Designing a minibinder against TusC

The target was the sulfurtransferase complex subunit TusC from Cellvibrionaceae.

Target sequence: MRRQLLFINRHSPYGESVARDALDAVMTAAAYDQHISLLFLDDGVFQLLVGQAPGSIAQKSLGASLPALPLYEVEDIYVHLGSLQARGLSPEDLILESVTLLDDAAVQALRARQDHILSF

Starting binder sequence: MEEKEKEIKELFEEILEYLKRLESSDEEERKYLRSRIIEALVRLLLLSDPPIRPEITPDPDENGGFTISIKEYFDDDADDQ

Backbone model:
């Protein structure tokens, strides 16, 4: 039975390795053939910026790995609109073209539909 | 069943052991331990059954490790409304 799993990315790709940990969790769950939804909110939206270069340390090429997610059947990718607006960002700044933008109510509805949530 | 509950408890204990080691690890060992913790968390979620819907939040701490929070969601508001 496929469960519905929501992965929330809340942290910047810089200064912390949690963003890579979140990606590893998504890839692990995809290997178990689960239904994956991925939501970027708060500082997590910085993971999606166009033109980012990874740091030379533990910050590997997240920008190359995130666009590859559909190849692993992770296609339900969401971005919180309020988080973009609070940071002065627009959808044109993102490296992914086929994300779904969610307002606060839609985020709550998404969370309510999930069997499990892992929030990084 | 009690067997599944025992497996969940053992998995929690495994995660706690990795977290303890993480506090005193070098950078390379921390990468390994973080990966093991992440795999264990996913396995823990897959063992959980309705009506319990846990939300697990591993937040980075000031020592390069995780503080892990677990929230449980229930549909208990329907009984008292």
């Amino acid at each position: 039975m496929r469960r519905q799993l929501l992965f929330i990315n809340r942290h910047s790709p810089y200064g912390e390795s949690v963003a890579r940990d979140a990606l590893d969790a998504v890839m692990t769950a995809a290997a178990y053939d689960q239904h994956i939804s991925l939501l970027f909110l708060d500082d997590g939206v910085f993971q999606l910026l166009v033109g980012q270069a990874p740091g030379s340390i533990a910050q590997k090429s997240l920008g190359a790995s995130l666009p590859a997610l559909p190849l692993y059947e992770v296609e339900d990718i969401y971005v919180h609109l309020g988080s973009l607006q609070a940071r002065g960002l627009s959808p044109e700044d993102l490296i992914l073209e086929s994300v779904t933008l969610l307002d606060d109510a839609a985020v709550q509805a998404l969370r309510a539909r999930q069997d499990h949530i892992l929030s990084f | 069943m009690e067997e599944k509950e025992k497996e969940i408890k053992e998995l929690f204990e495994e995660i706690l052991e990795y977290l303890k080691r993480l506090e005193s690890s070098d950078e390379e060992e921390r990468k390994y331990l973080r990966s093991r913790i992440i795999e264990a968390l996913v396995r823990l979620l897959l063992l959980s059954d309705p009506p319990i819907r846990p939300e697990i939040t591993p937040d980075p701490d000031e020592n390069g490790g995780f503080t892990i929070s677990i929230k449980e969601y229930f549909d208990d508001d329907a009984d008292d409304q």

All structures and binding effects described here were predicted by computation, and none was measured in an experiment.

The first design combined four replacements in the binder: R to K at position 43, D to G at position 49, E to F at position 55 and P to F at position 60. The calculation disfavored it relative to the starting design and found no reliable binding pose. Originally, binder D49 and E55 formed salt bridges with target R3 and R111, P60 rested on target V18, and R43 grazed target Y32. Removing both acids may have mattered, but the four effects could not be separated.

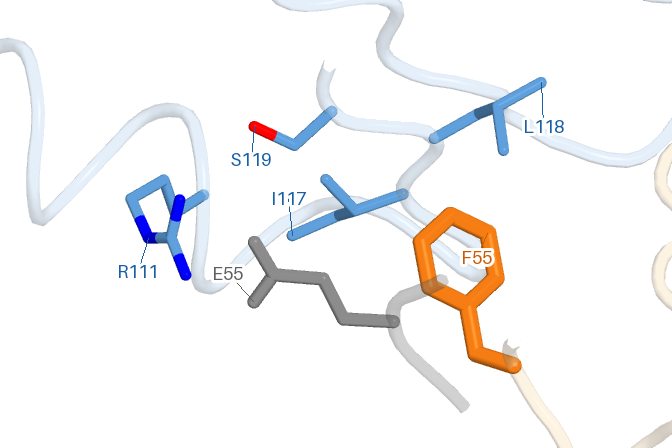
E to F at binder position 55, overlaid on the earlier pose near target R111 and I117, with the old side chain gray, the new one orange and target residues blue. Here and below, any dashes link polar atoms that lie close in one sampled model; the discussion ignores those that don't recur across predictions.

Replacing R with A at position 53, in the binder's first strand, left the calculation indifferent, and the starting design was kept. The arginine had hydrogen-bonded to the backbone of target Q114, whereas alanine only brushed target I117. Binder L46 and Y73 picked up contacts with target L5 and I117, perhaps offsetting that loss.

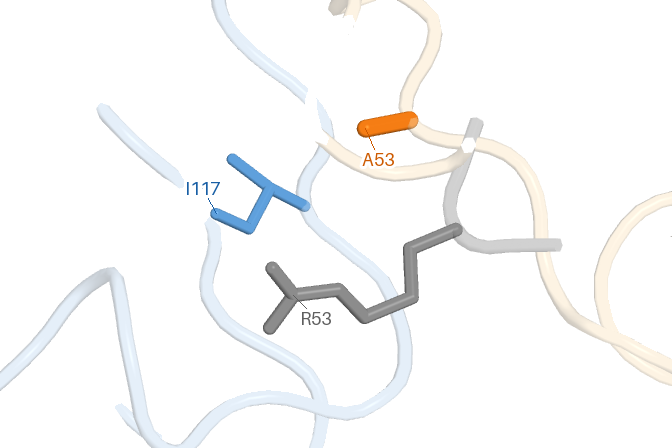
R to A at binder position 53, beside target I117.

L to F at position 45, in the second helix, was disfavored by the calculation, with no dependable pose. The leucine had packed against target H116 and L118 and made a backbone hydrogen bond to H116. A rigid aromatic ring probably fitted this space less well.

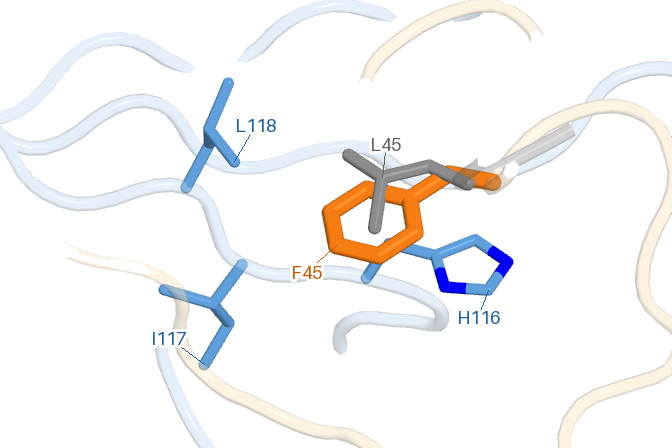
L to F at binder position 45, with target H116, I117 and L118.

The next design carried R to T at position 34, I to R at position 38, R to V at position 43 and S to T at position 48. It was disfavored, and its placement on the target was uncertain. Binder R34 had paired with target D21 and hydrogen-bonded to S17, I38 had lain against target D21, D24, A25 and F120, and S48 had made a backbone hydrogen bond to target R3. Losing a salt bridge while pushing a charge into a packed site could explain the result, though neither change was tested alone.

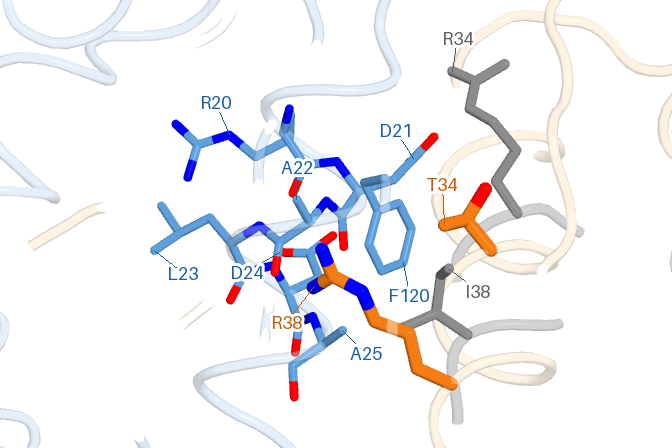
I to R at binder position 38 and R to T at position 34, overlaid on the earlier pose near target D21, D24, A25 and F120.

With D to S at position 49 alone, the calculation again disfavored the design and could not settle on a pose. This loop aspartate had formed a salt bridge with target R3. Serine is polar but neutral, which suggested that negative charge was useful here.

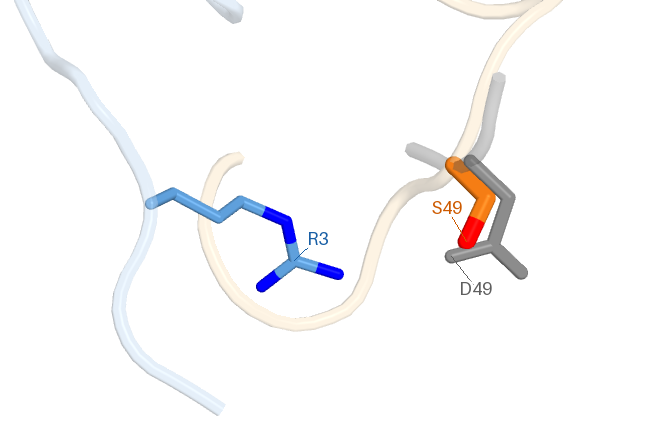
D to S at binder position 49, near target R3.

I to M at position 38, L to Q at position 46, T to G at position 57 and P to S at position 58 were disfavored as a group, leaving no trustworthy pose. Besides the packing of binder I38, this disturbed L46 against target Y32 and Q34, T57 against target S119, and P58 against target L118 and F120. Reduced nonpolar contact and a more flexible strand were both plausible causes.

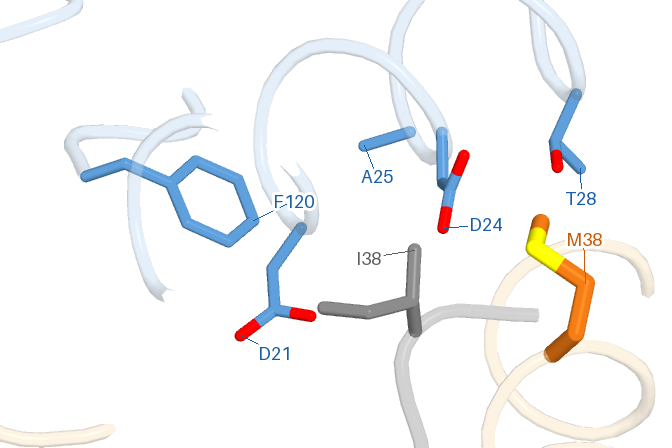
I to M at binder position 38, overlaid on the earlier pose near target D21, D24, A25 and F120.

Another design joined V to L at position 42, S to D at position 48, I to V at position 56 and D to Y at position 59. The calculation disfavored it too, without a credible pose. Binder V42 had sat against target A25, T28 and A29, the backbone of I56 had paired with target I117 and S119, and D59 had formed a salt bridge with target R10. Tyrosine could not supply that charge, but the altered packing or loop might equally have been responsible.

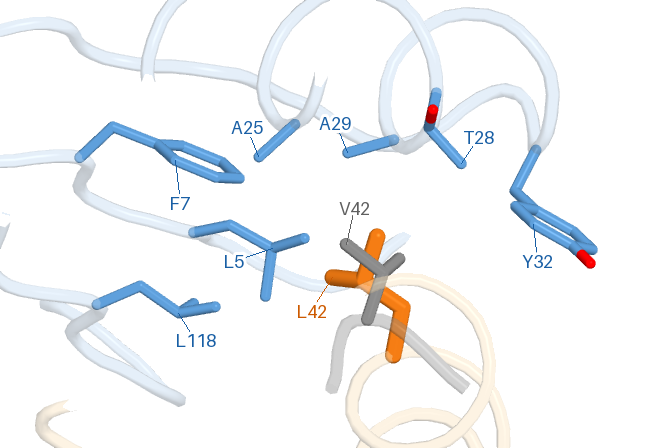
V to L at binder position 42, among target F7, A25, T28 and A29.

The combination of I to V at position 38, V to E at position 42, L to F at position 45 and E to Y at position 55 was disfavored and could not be placed with confidence. Phenylalanine at 45 had already fared poorly alone. In addition, this design aimed an acid at the largely nonpolar patch around target A25 and A29 and removed the salt-bridge partner of target R111. The starting design remained the best design so far.

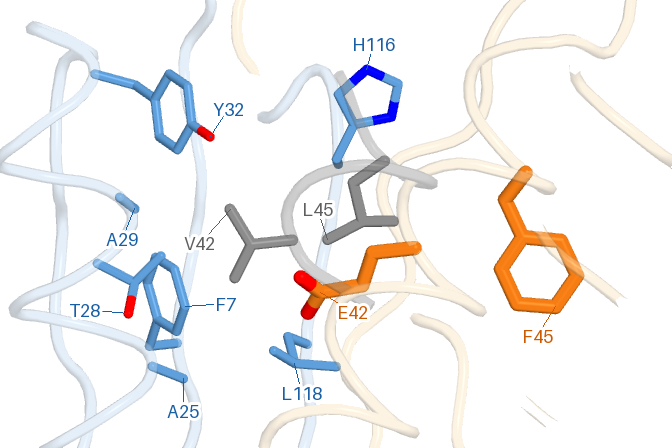
L to F at binder position 45 and V to E at position 42, overlaid on the earlier pose near target A25, T28, A29, H116 and L118.

P to L at position 54 was favored by the calculation and became the best design so far. The proline had made only glancing contact with target H116 and I117, whereas the leucine formed backbone-to-backbone hydrogen bonds with target I117 and S119. Proline lacks an amide hydrogen and restricts the backbone, so its removal probably helped the binder's strand pair with the target's. Binder P50 also came to rest against target R3, D115 and H116.

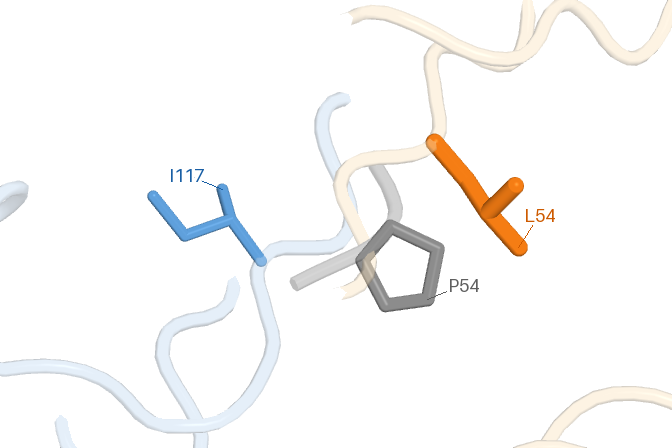
P to L at binder position 54, beside target I117.

On that background, V to W at position 42 was strongly disfavored, and no reliable pose emerged. Valine had fitted against target A25, T28 and A29, where the two helices approached closely. The large indole ring probably had no room between them.

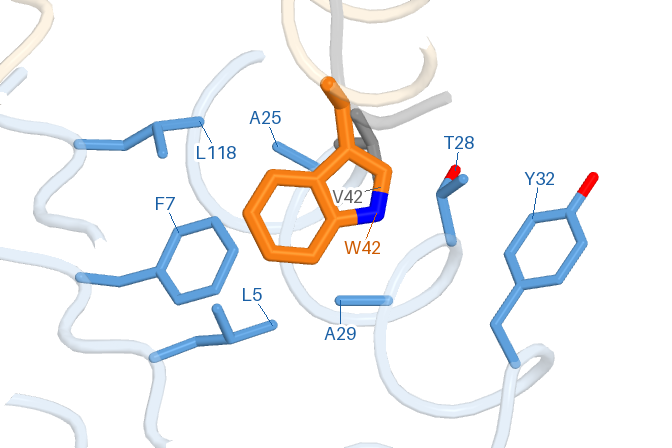
V to W at binder position 42, among target F7, A25, T28, A29 and Y32.

The calculation favored L to I at position 46, which was carried forward alongside L54. Isoleucine kept the packing against target Y32 and Q34 and added a backbone hydrogen bond to target R3. Binder S48 gained a backbone hydrogen bond to target H116, while P50 lost its contact with R3. The different branching may have seated the end of the helix better.

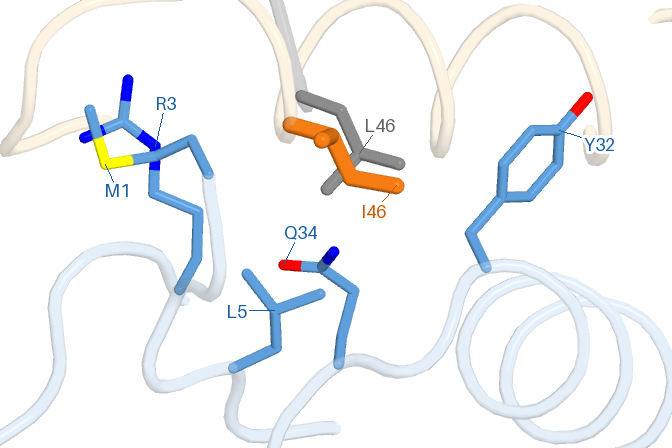
L to I at binder position 46, with target R3, L5, Y32 and Q34.

P to V at position 58 was also favored, giving a new best design so far with a shifted pose. By this stage the proline had been lying against target H11 and V18. Valine instead packed on target F120, paired its backbone with S119 and made a backbone hydrogen bond to R10. Elsewhere, binder D49 regained its salt bridge with target R3, and L54 took up contacts with target H116 as P50 and I52 lost theirs. Valine suits strands and offers an amide hydrogen, which likely extended the pairing.

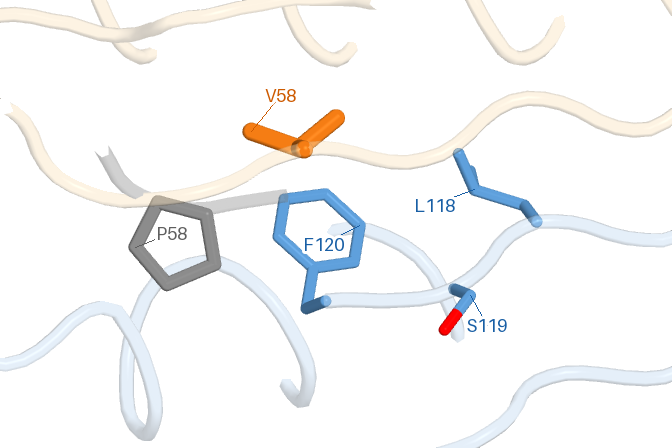
P to V at binder position 58, with target L118, S119 and F120.

E to D at position 55 was neither favored nor disfavored and was set aside. The shorter acid kept the salt bridge with target R111 but no longer packed on target I117, suggesting that this packing contributed little.

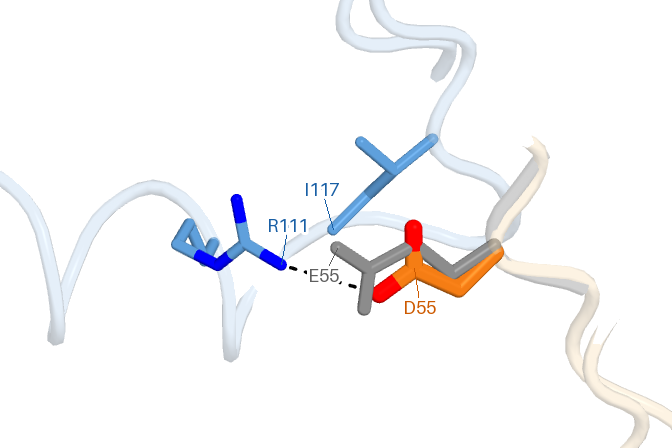
E to D at binder position 55, with target R111 and I117.

The calculation likewise showed no real preference for D to E at position 49, so aspartate stayed. Glutamate only skimmed target R3, where aspartate had formed a salt bridge. Given the earlier serine result, a nearby negative charge may have mattered more than an exact pairing, although the two replacements were made on different backgrounds.

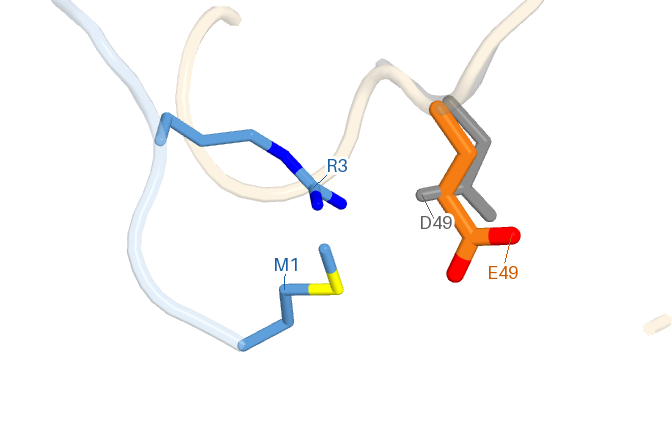
D to E at binder position 49, near target M1 and R3.

V to I at position 42, R to K at position 53, E to D at position 55 and D to P at position 76 were favored together, and all four entered the best design so far. Isoleucine kept valine's contacts and also reached target F7 and Y32. Binder K53 preserved the hydrogen bonds to the backbone of target R111 and Q114 and added packing on I117. D55 held the salt bridge with target R111, and position 76 had no lasting target contact before or after. Fuller packing at 42 was a plausible source of the gain, but no design isolated it.

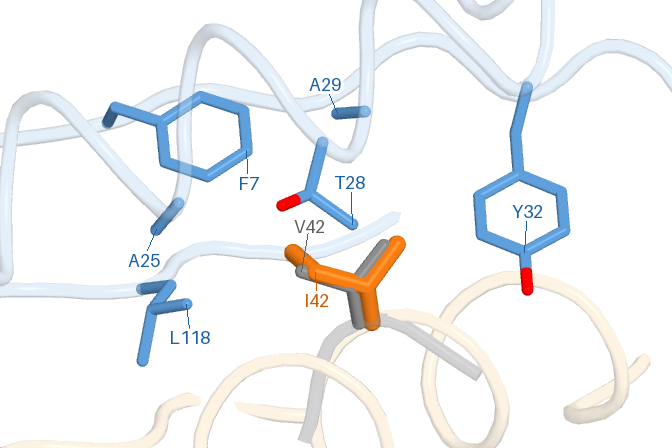
V to I at binder position 42, among target F7, A25, T28, A29 and Y32.

Reversing a charge, D to K at position 59, was disfavored by the calculation. The salt bridge with target R10 disappeared, and lysine found no steady partner, probably because it was repelled by that arginine. Binder V58 lost its hydrogen bond to R10, K53 its bond to target Q114 and F66 its packing on target V18. A new contact between binder R43 and target Y32 did not compensate.

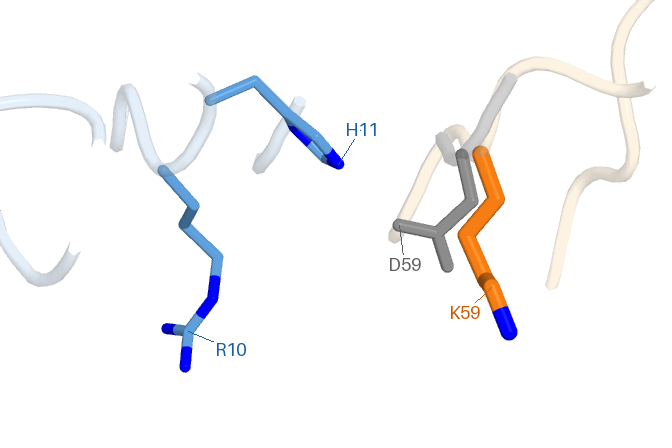
D to K at binder position 59, near target R10 and H11.

S to V at position 48, L to F at position 54, D to I at position 59 and F to D at position 66 made a design that the calculation heavily disfavored. Binder positions 48 and 54 kept backbone bonds to target R3 and I117, respectively, but both lost hold of target H116. Position 59 gave up its salt bridge with target R10, and position 66, in the second strand, no longer packed on target V18 and D21. An acid there may have been repelled by D21. Binder I38 and I42 also lost some packing, so the damage was widespread and could not be assigned to one replacement.

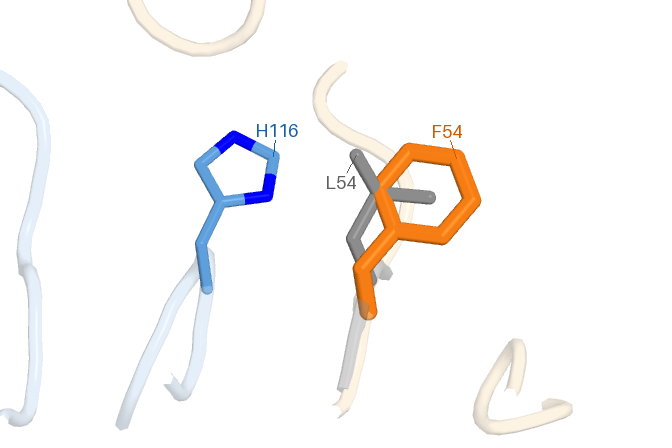
L to F at binder position 54, beside target H116.

The best design overall therefore carried I42, I46, K53, L54, D55, V58 and P76. The calculation favored it by a wide margin over the starting design and modelled its interface with confidence.

Final binder sequence: MEEKEKEIKELFEEILEYLKRLESSDEEERKYLRSRIIEALIRLLILSDPPIKLDITVDPDENGGFTISIKEYFDPDADDQ

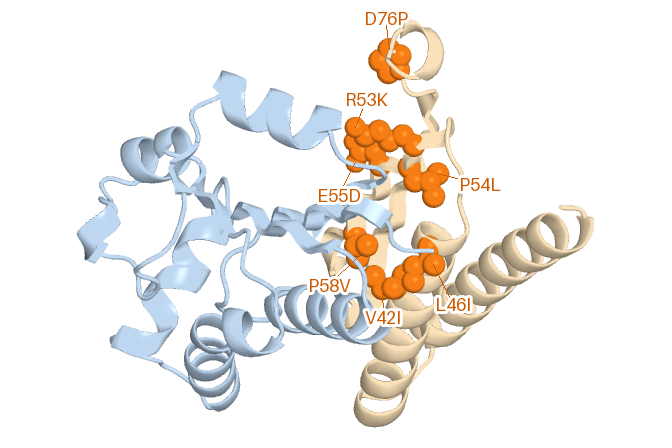
The final complex, with the target pale blue, the binder pale orange and the side chains that differ from the start as orange spheres.

Against TusC, the predictions favored a helix bearing medium-sized aliphatic side chains: binder I38 against target A25 and F120, I42 against F7, A25, T28, A29 and Y32, L45 against L5, H116 and L118, and I46 against Y32 and Q34. Beside it, they favored a strand whose backbone at positions 54, 56 and 58 paired with target I117 and S119, with leucine at 54 and valine at 58 preferred to proline. Binder S48 added backbone bonds to target R3 and H116, and F66 covered target V18 and D21.

Around this core, the favored designs had complementary charges, with acids at binder positions 49, 55 and 59 facing target R3, R111 and R10, and binder R34 facing target D21. Either acid was tolerated at 49 and 55, and position 53 was forgiving. The clearest things to avoid for predicted binding were tryptophan at 42, phenylalanine at 45, serine in place of the acid at 49 and a positive charge at 59.